Binding a bacterial winged helix-turn-helix protein with a nanobody

The target is a bacterial winged helix-turn-helix domain-containing protein.

Target sequence: TELPLTRKEFEILLLLVQNKGRTLTHEIILSRIWGYDFEGDGSTVHTHIKNLRAKLTENIIKTIRGVGYRLEES

Starting nanobody binder, numbered sequentially along the chain: QVQLVESGGGLVQAGGSLRLSCAASGNISKINVTGWYRQTPGSQRELVATIAFDDDDDAGNTNYVDSVKGRFTISGDNAKNTVYLQMSSLKPEDTAVYYCNLLGVSKSTGLIGEYWGQGTQVTVSS

Backbone model:
Amino acid sequence: TELPLTRKEFEILLLLVQNKGRTLTHEIILSRIWGYDFEGDGSTVHTHIKNLRAKLTENIIKTIRGVGYRLEES
Amino acid sequence: QVQLVESGGGLVQAGGSLRLSCAASGNISKINVTGWYRQTPGSQRELVATIAFDDDDDAGNTNYVDSVKGRFTISGDNAKNTVYLQMSSLKPEDTAVYYCNLLGVSKSTGLIGEYWGQGTQVTVSS
Repeated sequence: TELPLTRKEFEILLLLVQNKGRTLTHEIILSRIWGYDFEGDGSTVHTHIKNLRAKLTENIIKTIRGVGYRLEES
Repeated sequence: QVQLVESGGGLVQAGGSLRLSCAASGNISKINVTGWYRQTPGSQRELVATIAFDDDDDAGNTNYVDSVKGRFTISGDNAKNTVYLQMSSLKPEDTAVYYCNLLGVSKSTGLIGEYWGQGTQVTVSS
């Protein structure tokens, strides 16, 4: 059965694709996807990345520990 | 076994137009995000344009690198699993190998995979 992306997972995937090869910080991802007024933290991003990764056949999203995430070429 | 086949490249004079096509075949049920990249010798591939589809929306969400805005248009045909790049007002600096990239759902796993085409040469003469 297919596991469709949630809207936030889709928006994160698209943001990473648009910035392929660049590390996006937790703060940038939060502000772009949830807005500058959102009072969440990096755990919000972690949760969505975890769920997004579970829907990918390969681990193409790299965690840059303490900084953020980057989409790499396969 | 998903295959991406690019077509439509070639030689064109500056100011001219080309339309690139990327047809996906094989075990893919849905295109989530697709795009075009280009590469010159000695450089890394650079993103040119992306189009993303949410469920049931055939309009797509498009994005372009600044150097091609207003000149290139990306579009898709979900019925044919095909993505197009209409290139207009071509410049010599657009000369590159253009690669199609696709993130889509594999029929065999139900998961999103990433696929690349073999590339098509675009040469813009001055």

All structures and binding changes here are computed predictions, not laboratory measurements.

Design 1. Does L103Y make predicted binding tighter, looser or the same compared with the starting nanobody?

Result: Much tighter. The starting nanobody has no reliable modelled placement. With tyrosine at this CDR3 position, the binder settles with the ring against the target's Val17, Ile60 and Leu71, and Tyr103 also touches and hydrogen bonds to the target's Lys20. A ring with a polar tip plausibly suits this junction of greasy and charged surface. This design becomes the incumbent, the best so far, on which new replacements are made.

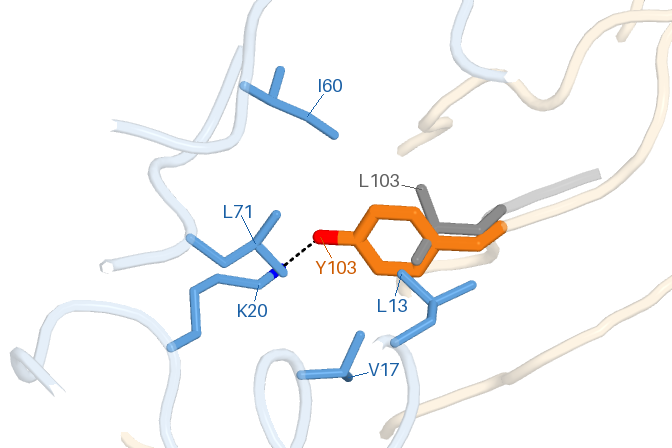
L103Y is shown near target Val17, Lys20, Ile60 and Leu71, with the old side chain gray, the new one orange and target residues blue. These views use one predicted model apiece and draw its polar contacts as dashes; the text counts only contacts that most of the models share.

Design 2. Is it true that the S106T variant is predicted to bind more poorly than the incumbent?

Result: No, predicted binding is comparable. Ser106 in CDR3 has no consistent contact, and threonine only grazes the target's Thr57. An extra methyl group at the fringe apparently adds little, and the incumbent stays.

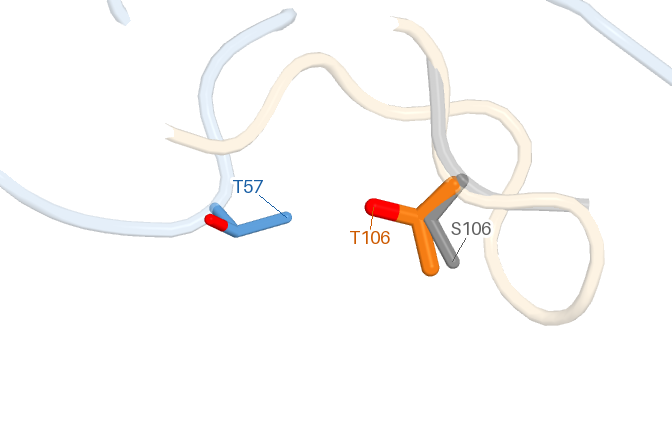
S106T is shown beside target Thr57.

Design 3. Is Y103W/E114D expected to strengthen, weaken or preserve binding?

Result: It weakens binding, by this estimate. In CDR3, tryptophan keeps the hydrophobic contacts at 103 and adds the target's Leu13, but leaves Lys20. The shorter Asp114 still hydrogen bonds to the target's Ser74 but lacks glutamate's salt bridge to Lys20. The binder's Tyr37 also releases that lysine, and its Val33 leaves the target's Leu13 and Val17. The weakened hold on Lys20 is a likely cause, though either replacement could be responsible. Both are discarded.

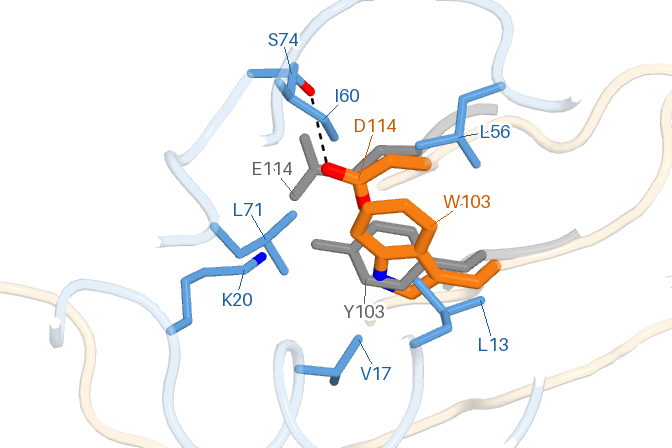
Y103W/E114D is shown with target Leu13, Val17, Lys20, Ile60, Leu71 and Ser74.

Design 4. Does the F53W/N101R variant gain or lose predicted affinity relative to the incumbent?

Result: It loses a great deal of predicted affinity. Phe53 in CDR2 only brushes the target's Phe10, while Asn101 in CDR3 hydrogen bonds to the target's Lys20. The variant cannot be placed reliably. A long, positive arginine beside a lysine could cause crowding and repulsion, but the bulkier tryptophan may also contribute. Neither is kept.

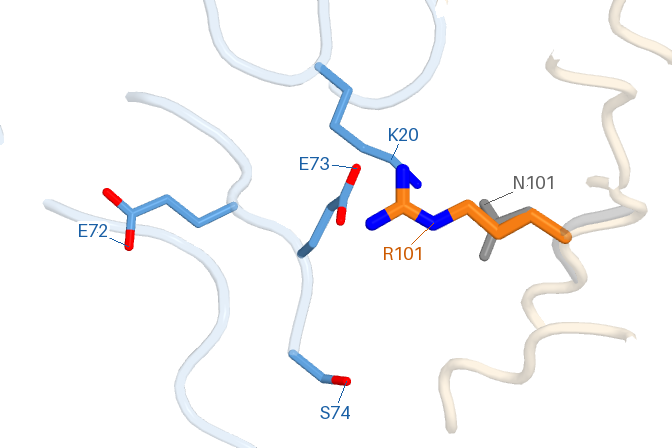
N101R, laid onto the earlier design's pose, is shown near target Lys20, Glu72, Glu73 and Ser74.

Design 5. Would Y103F/G113A leave predicted binding unaffected?

Result: No, predicted binding drops. Phenylalanine retains the contacts with the target's Val17, Ile60 and Leu71, but has no hydroxyl to offer Lys20. The binder's Tyr37 and Asn101 lose their hydrogen bonds to that lysine too. Ala113 in CDR3 rests against the target's Thr57, which glycine only skims. The missing hydroxyl is a reasonable suspect, although alanine could also constrain the loop. The incumbent stands.

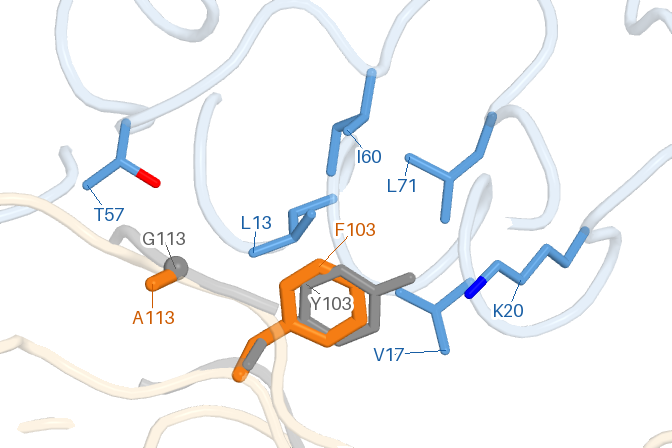
Y103F/G113A is shown with target Val17, Lys20, Thr57, Ile60 and Leu71.

Design 6. What is the predicted verdict on Y103L/L111I: tighter, looser or the same?

Result: Far looser, with no dependable binding arrangement. Leu111 in CDR3 lies against the target's Lys55, Leu56 and Thr57, and isoleucine changes its branching. However, restoring Leu103 undoes the replacement that first gave the binder a defined position, which may be explanation enough. The pair is dropped.

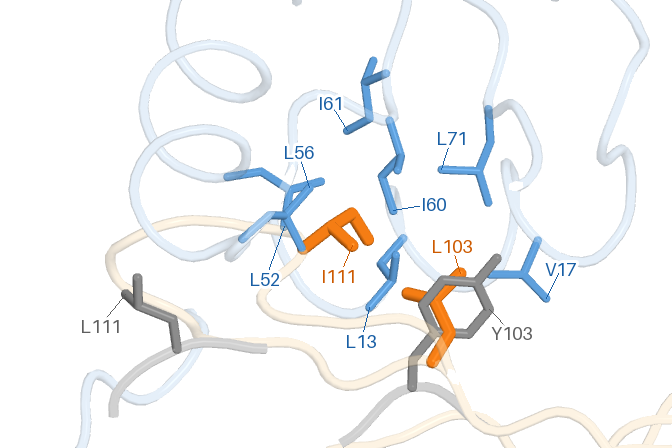
Y103L/L111I, laid onto the earlier design's pose, is shown near target Val17, Leu56, Ile60 and Leu71.

Design 7. Is the V33L/T109I variant expected to bind more poorly than the incumbent?

Result: Yes, far more poorly in the prediction. Val33 in CDR1 sits on a target helix, against Leu13, Leu14 and Val17, whereas Thr109 in CDR3 makes only glancing contact with the target's Thr57. The variant's placement is uncertain. Leucine branches farther from the backbone than valine and may fit the helix badly, though its effect is not isolated. The incumbent remains.

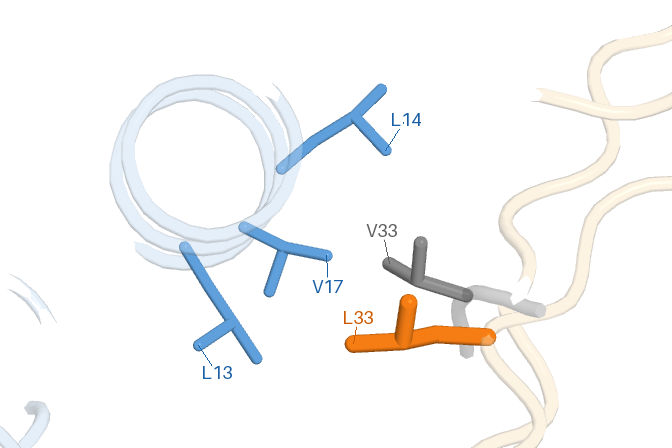
V33L is shown with target Leu13, Leu14 and Val17.

Design 8. What is your best estimate for N32R/V33I: does it strengthen, weaken or preserve binding?

Result: It strengthens predicted binding. In CDR1, Ile33 keeps valine's contacts and extends to the target's Phe10. Where Asn32 only brushes the surface, arginine lies against Phe10 and forms a salt bridge with the target's Glu2, as the binder's Lys30 now does too. Fuller hydrophobic coverage and complementary charge could both help. This design becomes the incumbent.

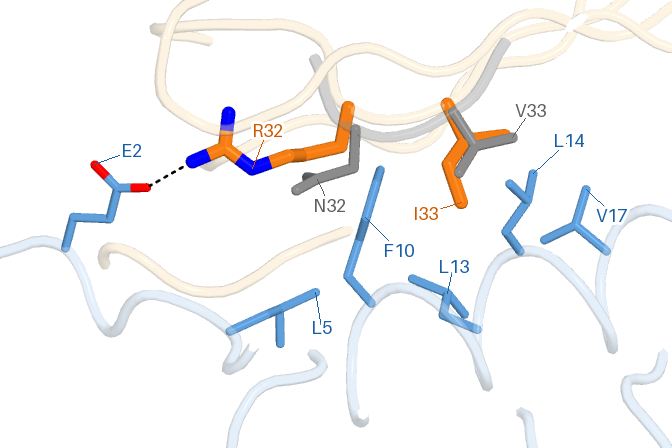
N32R/V33I is shown with target Glu2, Phe10, Leu13, Leu14 and Val17.

Design 9. Is the I33F variant modelled to lose or gain affinity?

Result: It loses predicted affinity. Phenylalanine still meets the target's Phe10, Leu13 and Leu14 but misses Val17, and the binder's Tyr37 loses its hydrogen bond to the target's Lys20. This lone replacement suggests that shape matters more here than hydrophobic bulk. Ile33 stays.

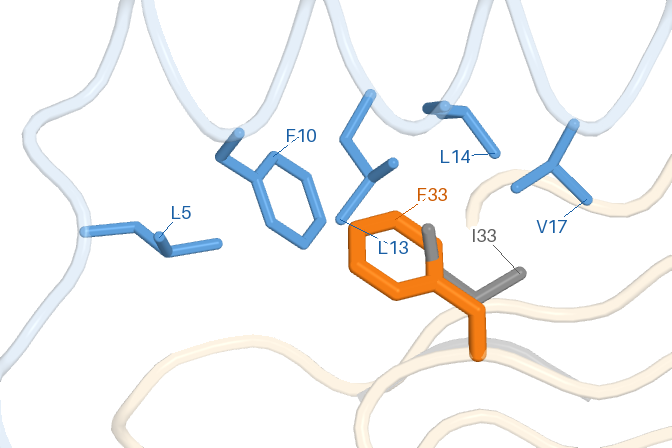
I33F is shown with target Phe10, Leu13, Leu14 and Val17.

Design 10. Is it true that N101D/G110D leaves modelled binding unchanged?

Result: No, modelled binding falls sharply. Asp101 turns the hydrogen bond with the target's Lys20 into a salt bridge, but Asp110 in CDR3 loses glycine's backbone hydrogen bond to the target's Leu3. The binder shifts, separating its Lys30, Tyr37 and Tyr103 from the target's Glu2, Lys20 and Leu71, respectively. A new salt bridge evidently does not guarantee a better overall fit. Neither replacement is retained.

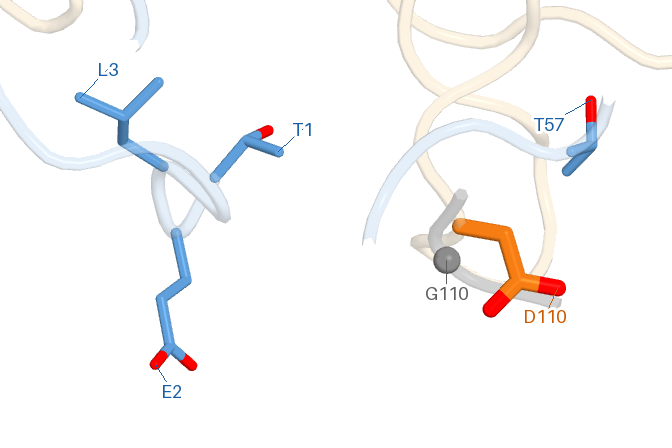
G110D is shown near target Thr1, Glu2, Leu3 and Thr57.

Design 11. With N101T/L111Y, is predicted binding tighter, looser or the same?

Result: Looser. Tyr111 keeps leucine's contacts and also reaches the target's Leu3. Thr101, however, makes no lasting contact, so asparagine's hydrogen bond to the target's Lys20 disappears, along with the one from the binder's Tyr37. Those losses may outweigh the added surface, and the incumbent is unchanged.

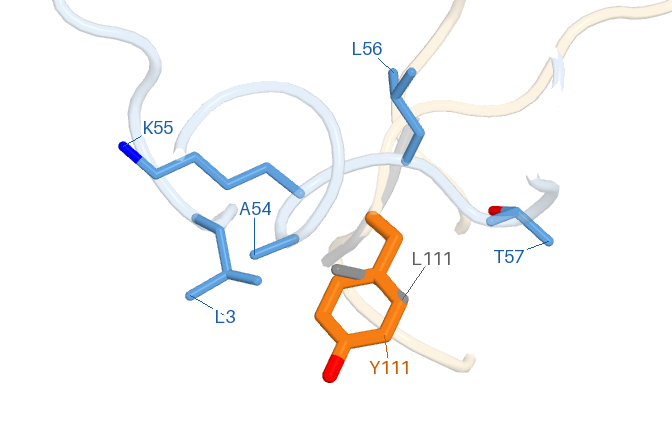
L111Y is shown with target Leu3, Lys55, Leu56 and Thr57.

Design 12. Does the D54Y/D55Y variant bind more poorly than the incumbent in the prediction?

Result: No, predicted binding is similar. In CDR2, Asp54 has no stable contact, but Tyr54 lies against the target's Leu3, Thr6, Arg7 and Phe10 and hydrogen bonds to the backbone of Leu5 and Arg7. Position 55 stays peripheral, grazing the target's Arg7 instead of Leu5. The binder's Thr50 gains a hydrogen bond to the target's Gln18, but its Lys30, Arg32 and Tyr37 let go of Glu2, Phe10 and Lys20, respectively. Gains and losses seem to cancel, so the incumbent stays.

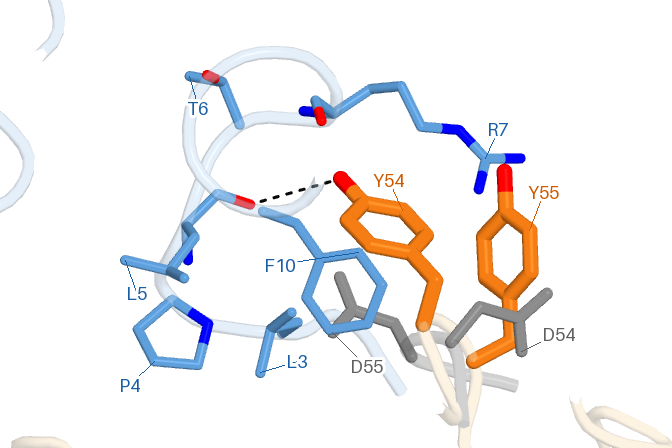
D54Y/D55Y is shown with target Leu3, Leu5, Thr6, Arg7 and Phe10.

Design 13. Would you expect G110H to strengthen, weaken or preserve binding?

Result: It preserves binding, by this estimate. Histidine forms no persistent contact and gives up glycine's backbone hydrogen bond to the target's Leu3. That bond therefore looks dispensable, and its loss alone is unlikely to explain design 10. With nothing gained, Gly110 is kept.

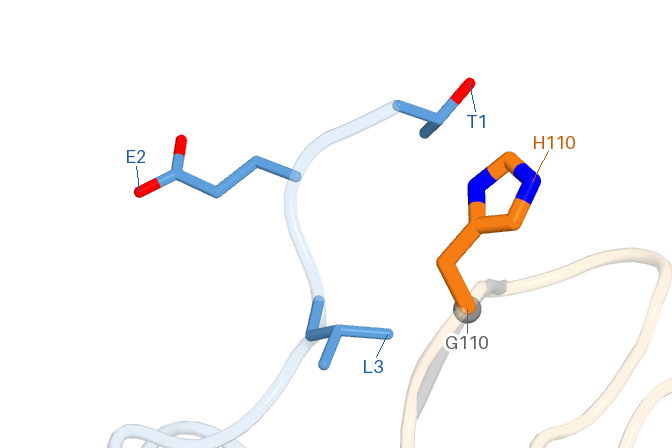
G110H is shown near target Thr1, Glu2 and Leu3.

Design 14. Relative to the incumbent, does N101Q/G110V gain or lose computed affinity?

Result: It loses computed affinity heavily. Val110 touches the target's Glu2 in place of the backbone bond to Leu3. Gln101 carries the same amide as asparagine on a longer arm, yet misses the target's Lys20. The binder's Tyr37 also loses Lys20, and its Tyr103 leaves the target's Leu71. Since position 110 tolerates histidine, suspicion leans toward 101, although valine may strain the loop differently. Both are set aside.

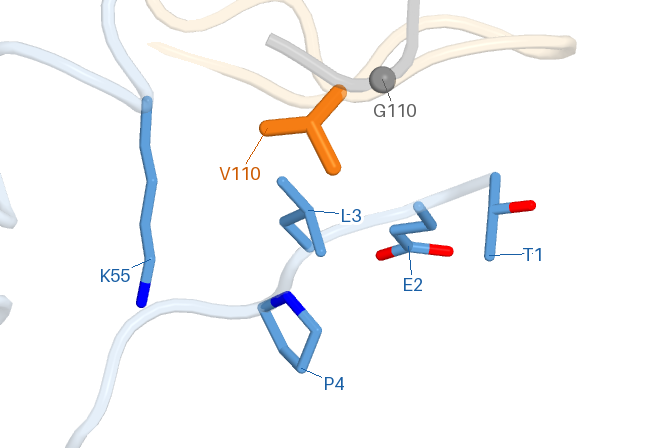
G110V is shown near target Thr1, Glu2, Leu3 and Lys55.

Design 15. Is predicted binding unaffected by Y103T?

Result: No, it drops steeply. Threonine touches the target's Leu13 and Val17 but reaches neither Leu71 nor Lys20. The binder moves, and its Lys30, Arg32 and Tyr37 lose their target contacts. A hydroxyl alone is apparently insufficient without the ring to span the site and position it. Tyr103 remains.

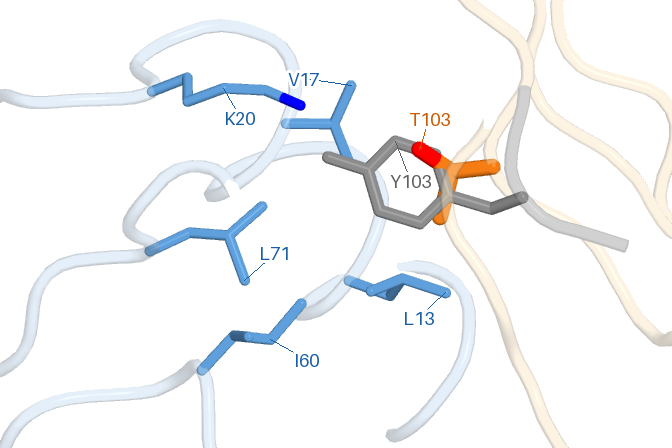
Y103T is shown with target Leu13, Val17, Lys20, Ile60 and Leu71.

Design 16. What verdict would you predict for I33L/T109N: tighter, looser or the same?

Result: Much looser. Ile33 covers the target's Phe10, Leu13, Leu14 and Val17, while Thr109 merely skirts the target's Thr1 and Thr57. The variant has no trustworthy placement. As in design 7, this points to a preference at 33 for branching close to the backbone, but both designs also replace Thr109, so the inference is tentative. The incumbent holds.

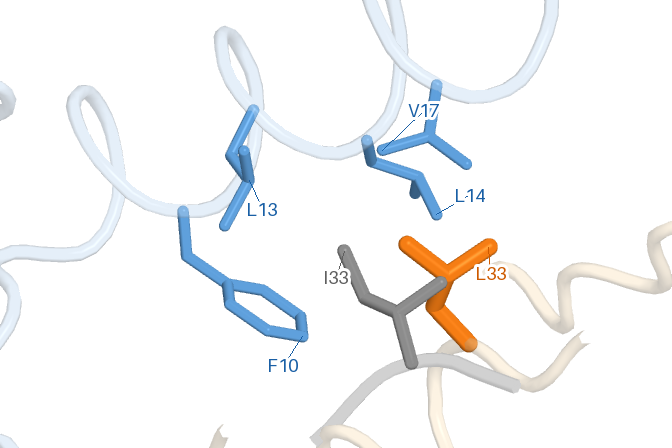
I33L is shown with target Phe10, Leu13, Leu14 and Val17.

Design 17. Is the F53H/D54Y variant predicted to bind more poorly than the incumbent?

Result: No, it is predicted to bind more strongly. His53, like phenylalanine, only brushes the target's Phe10. Unlike the unengaged aspartate, Tyr54 nestles against the target's Thr6, Arg7 and Phe10 and hydrogen bonds to the backbone of Leu5 and Arg7. The binder's Ile31, Asn63 and Tyr103 gain contact with the target's Phe10, Gln18 and Lys20, respectively, while its Lys30, Arg32 and Gly110 release Glu2, Phe10 and Leu3. Tyr54 supplies the visible new grip, but it brings no net gain in design 12, so its neighbors probably matter. Both replacements are kept.

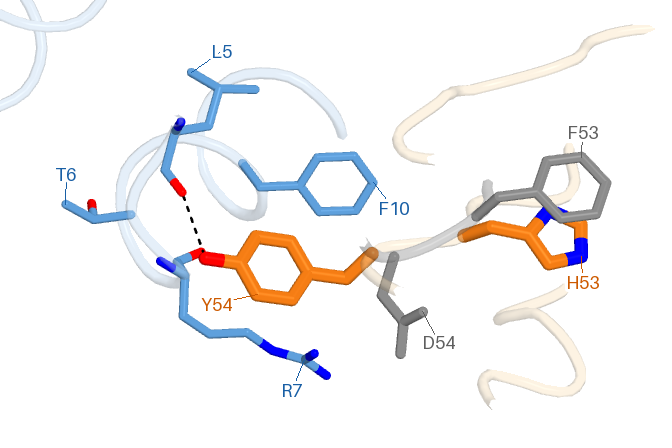
F53H/D54Y is shown with target Leu5, Thr6, Arg7 and Phe10.

The best design overall is design 17, carrying N32R/V33I/F53H/D54Y/L103Y. It has a confidently modelled interface and is predicted to bind far better than the starting nanobody.

Final sequence: QVQLVESGGGLVQAGGSLRLSCAASGNISKIRITGWYRQTPGSQRELVATIAHYDDDDAGNTNYVDSVKGRFTISGDNAKNTVYLQMSSLKPEDTAVYYCNLYGVSKSTGLIGEYWGQGTQVTVSS

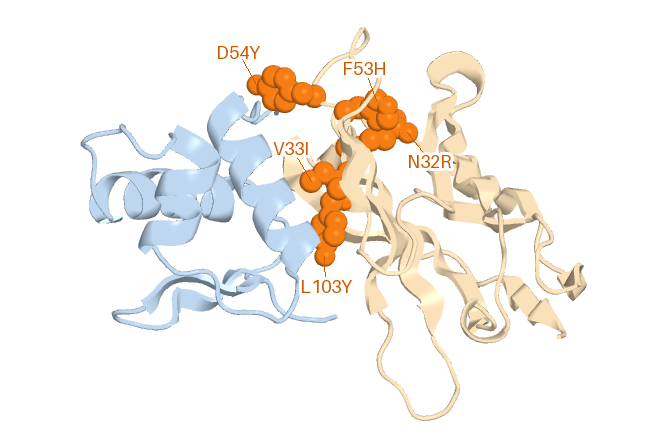
The final complex is shown with the target pale blue, the binder pale orange and side chains that differ from the start as orange spheres.

For this target, the predictions favor hydrophobic coverage of the helix bearing Phe10, Leu13, Leu14 and Val17, combined with polar partners for Lys20. Tyrosine at binder position 103 has the clearest support, with a ring for the target's Val17, Ile60 and Leu71 and a hydroxyl for Lys20. The binder's Tyr37 and Glu114 add a hydrogen bond and a salt bridge to that lysine. Asn101 is best left alone, since every design replacing it fares worse, though always with a second replacement present.

Along the helix, the predictions favor a compact, beta-branched residue at binder position 33, with isoleucine in the best design, assisted by the binder's Ile31 and Ala52. At the helix's start they favor Tyr54, paired with His53, to cover the target's Phe10 and meet exposed backbone. In CDR3, the aliphatic Leu111 and Ile112 lie along the target's Lys55 to Thr57, where Ile112 also forms backbone hydrogen bonds.

The predictions disfavor phenylalanine at binder position 33, probably leucine there too, and any of the tested substitutes for Tyr103. They show no benefit from the lone replacements at peripheral positions 106 and 110, and they warn against adding surface or charge at the expense of the contacts around the target's Lys20.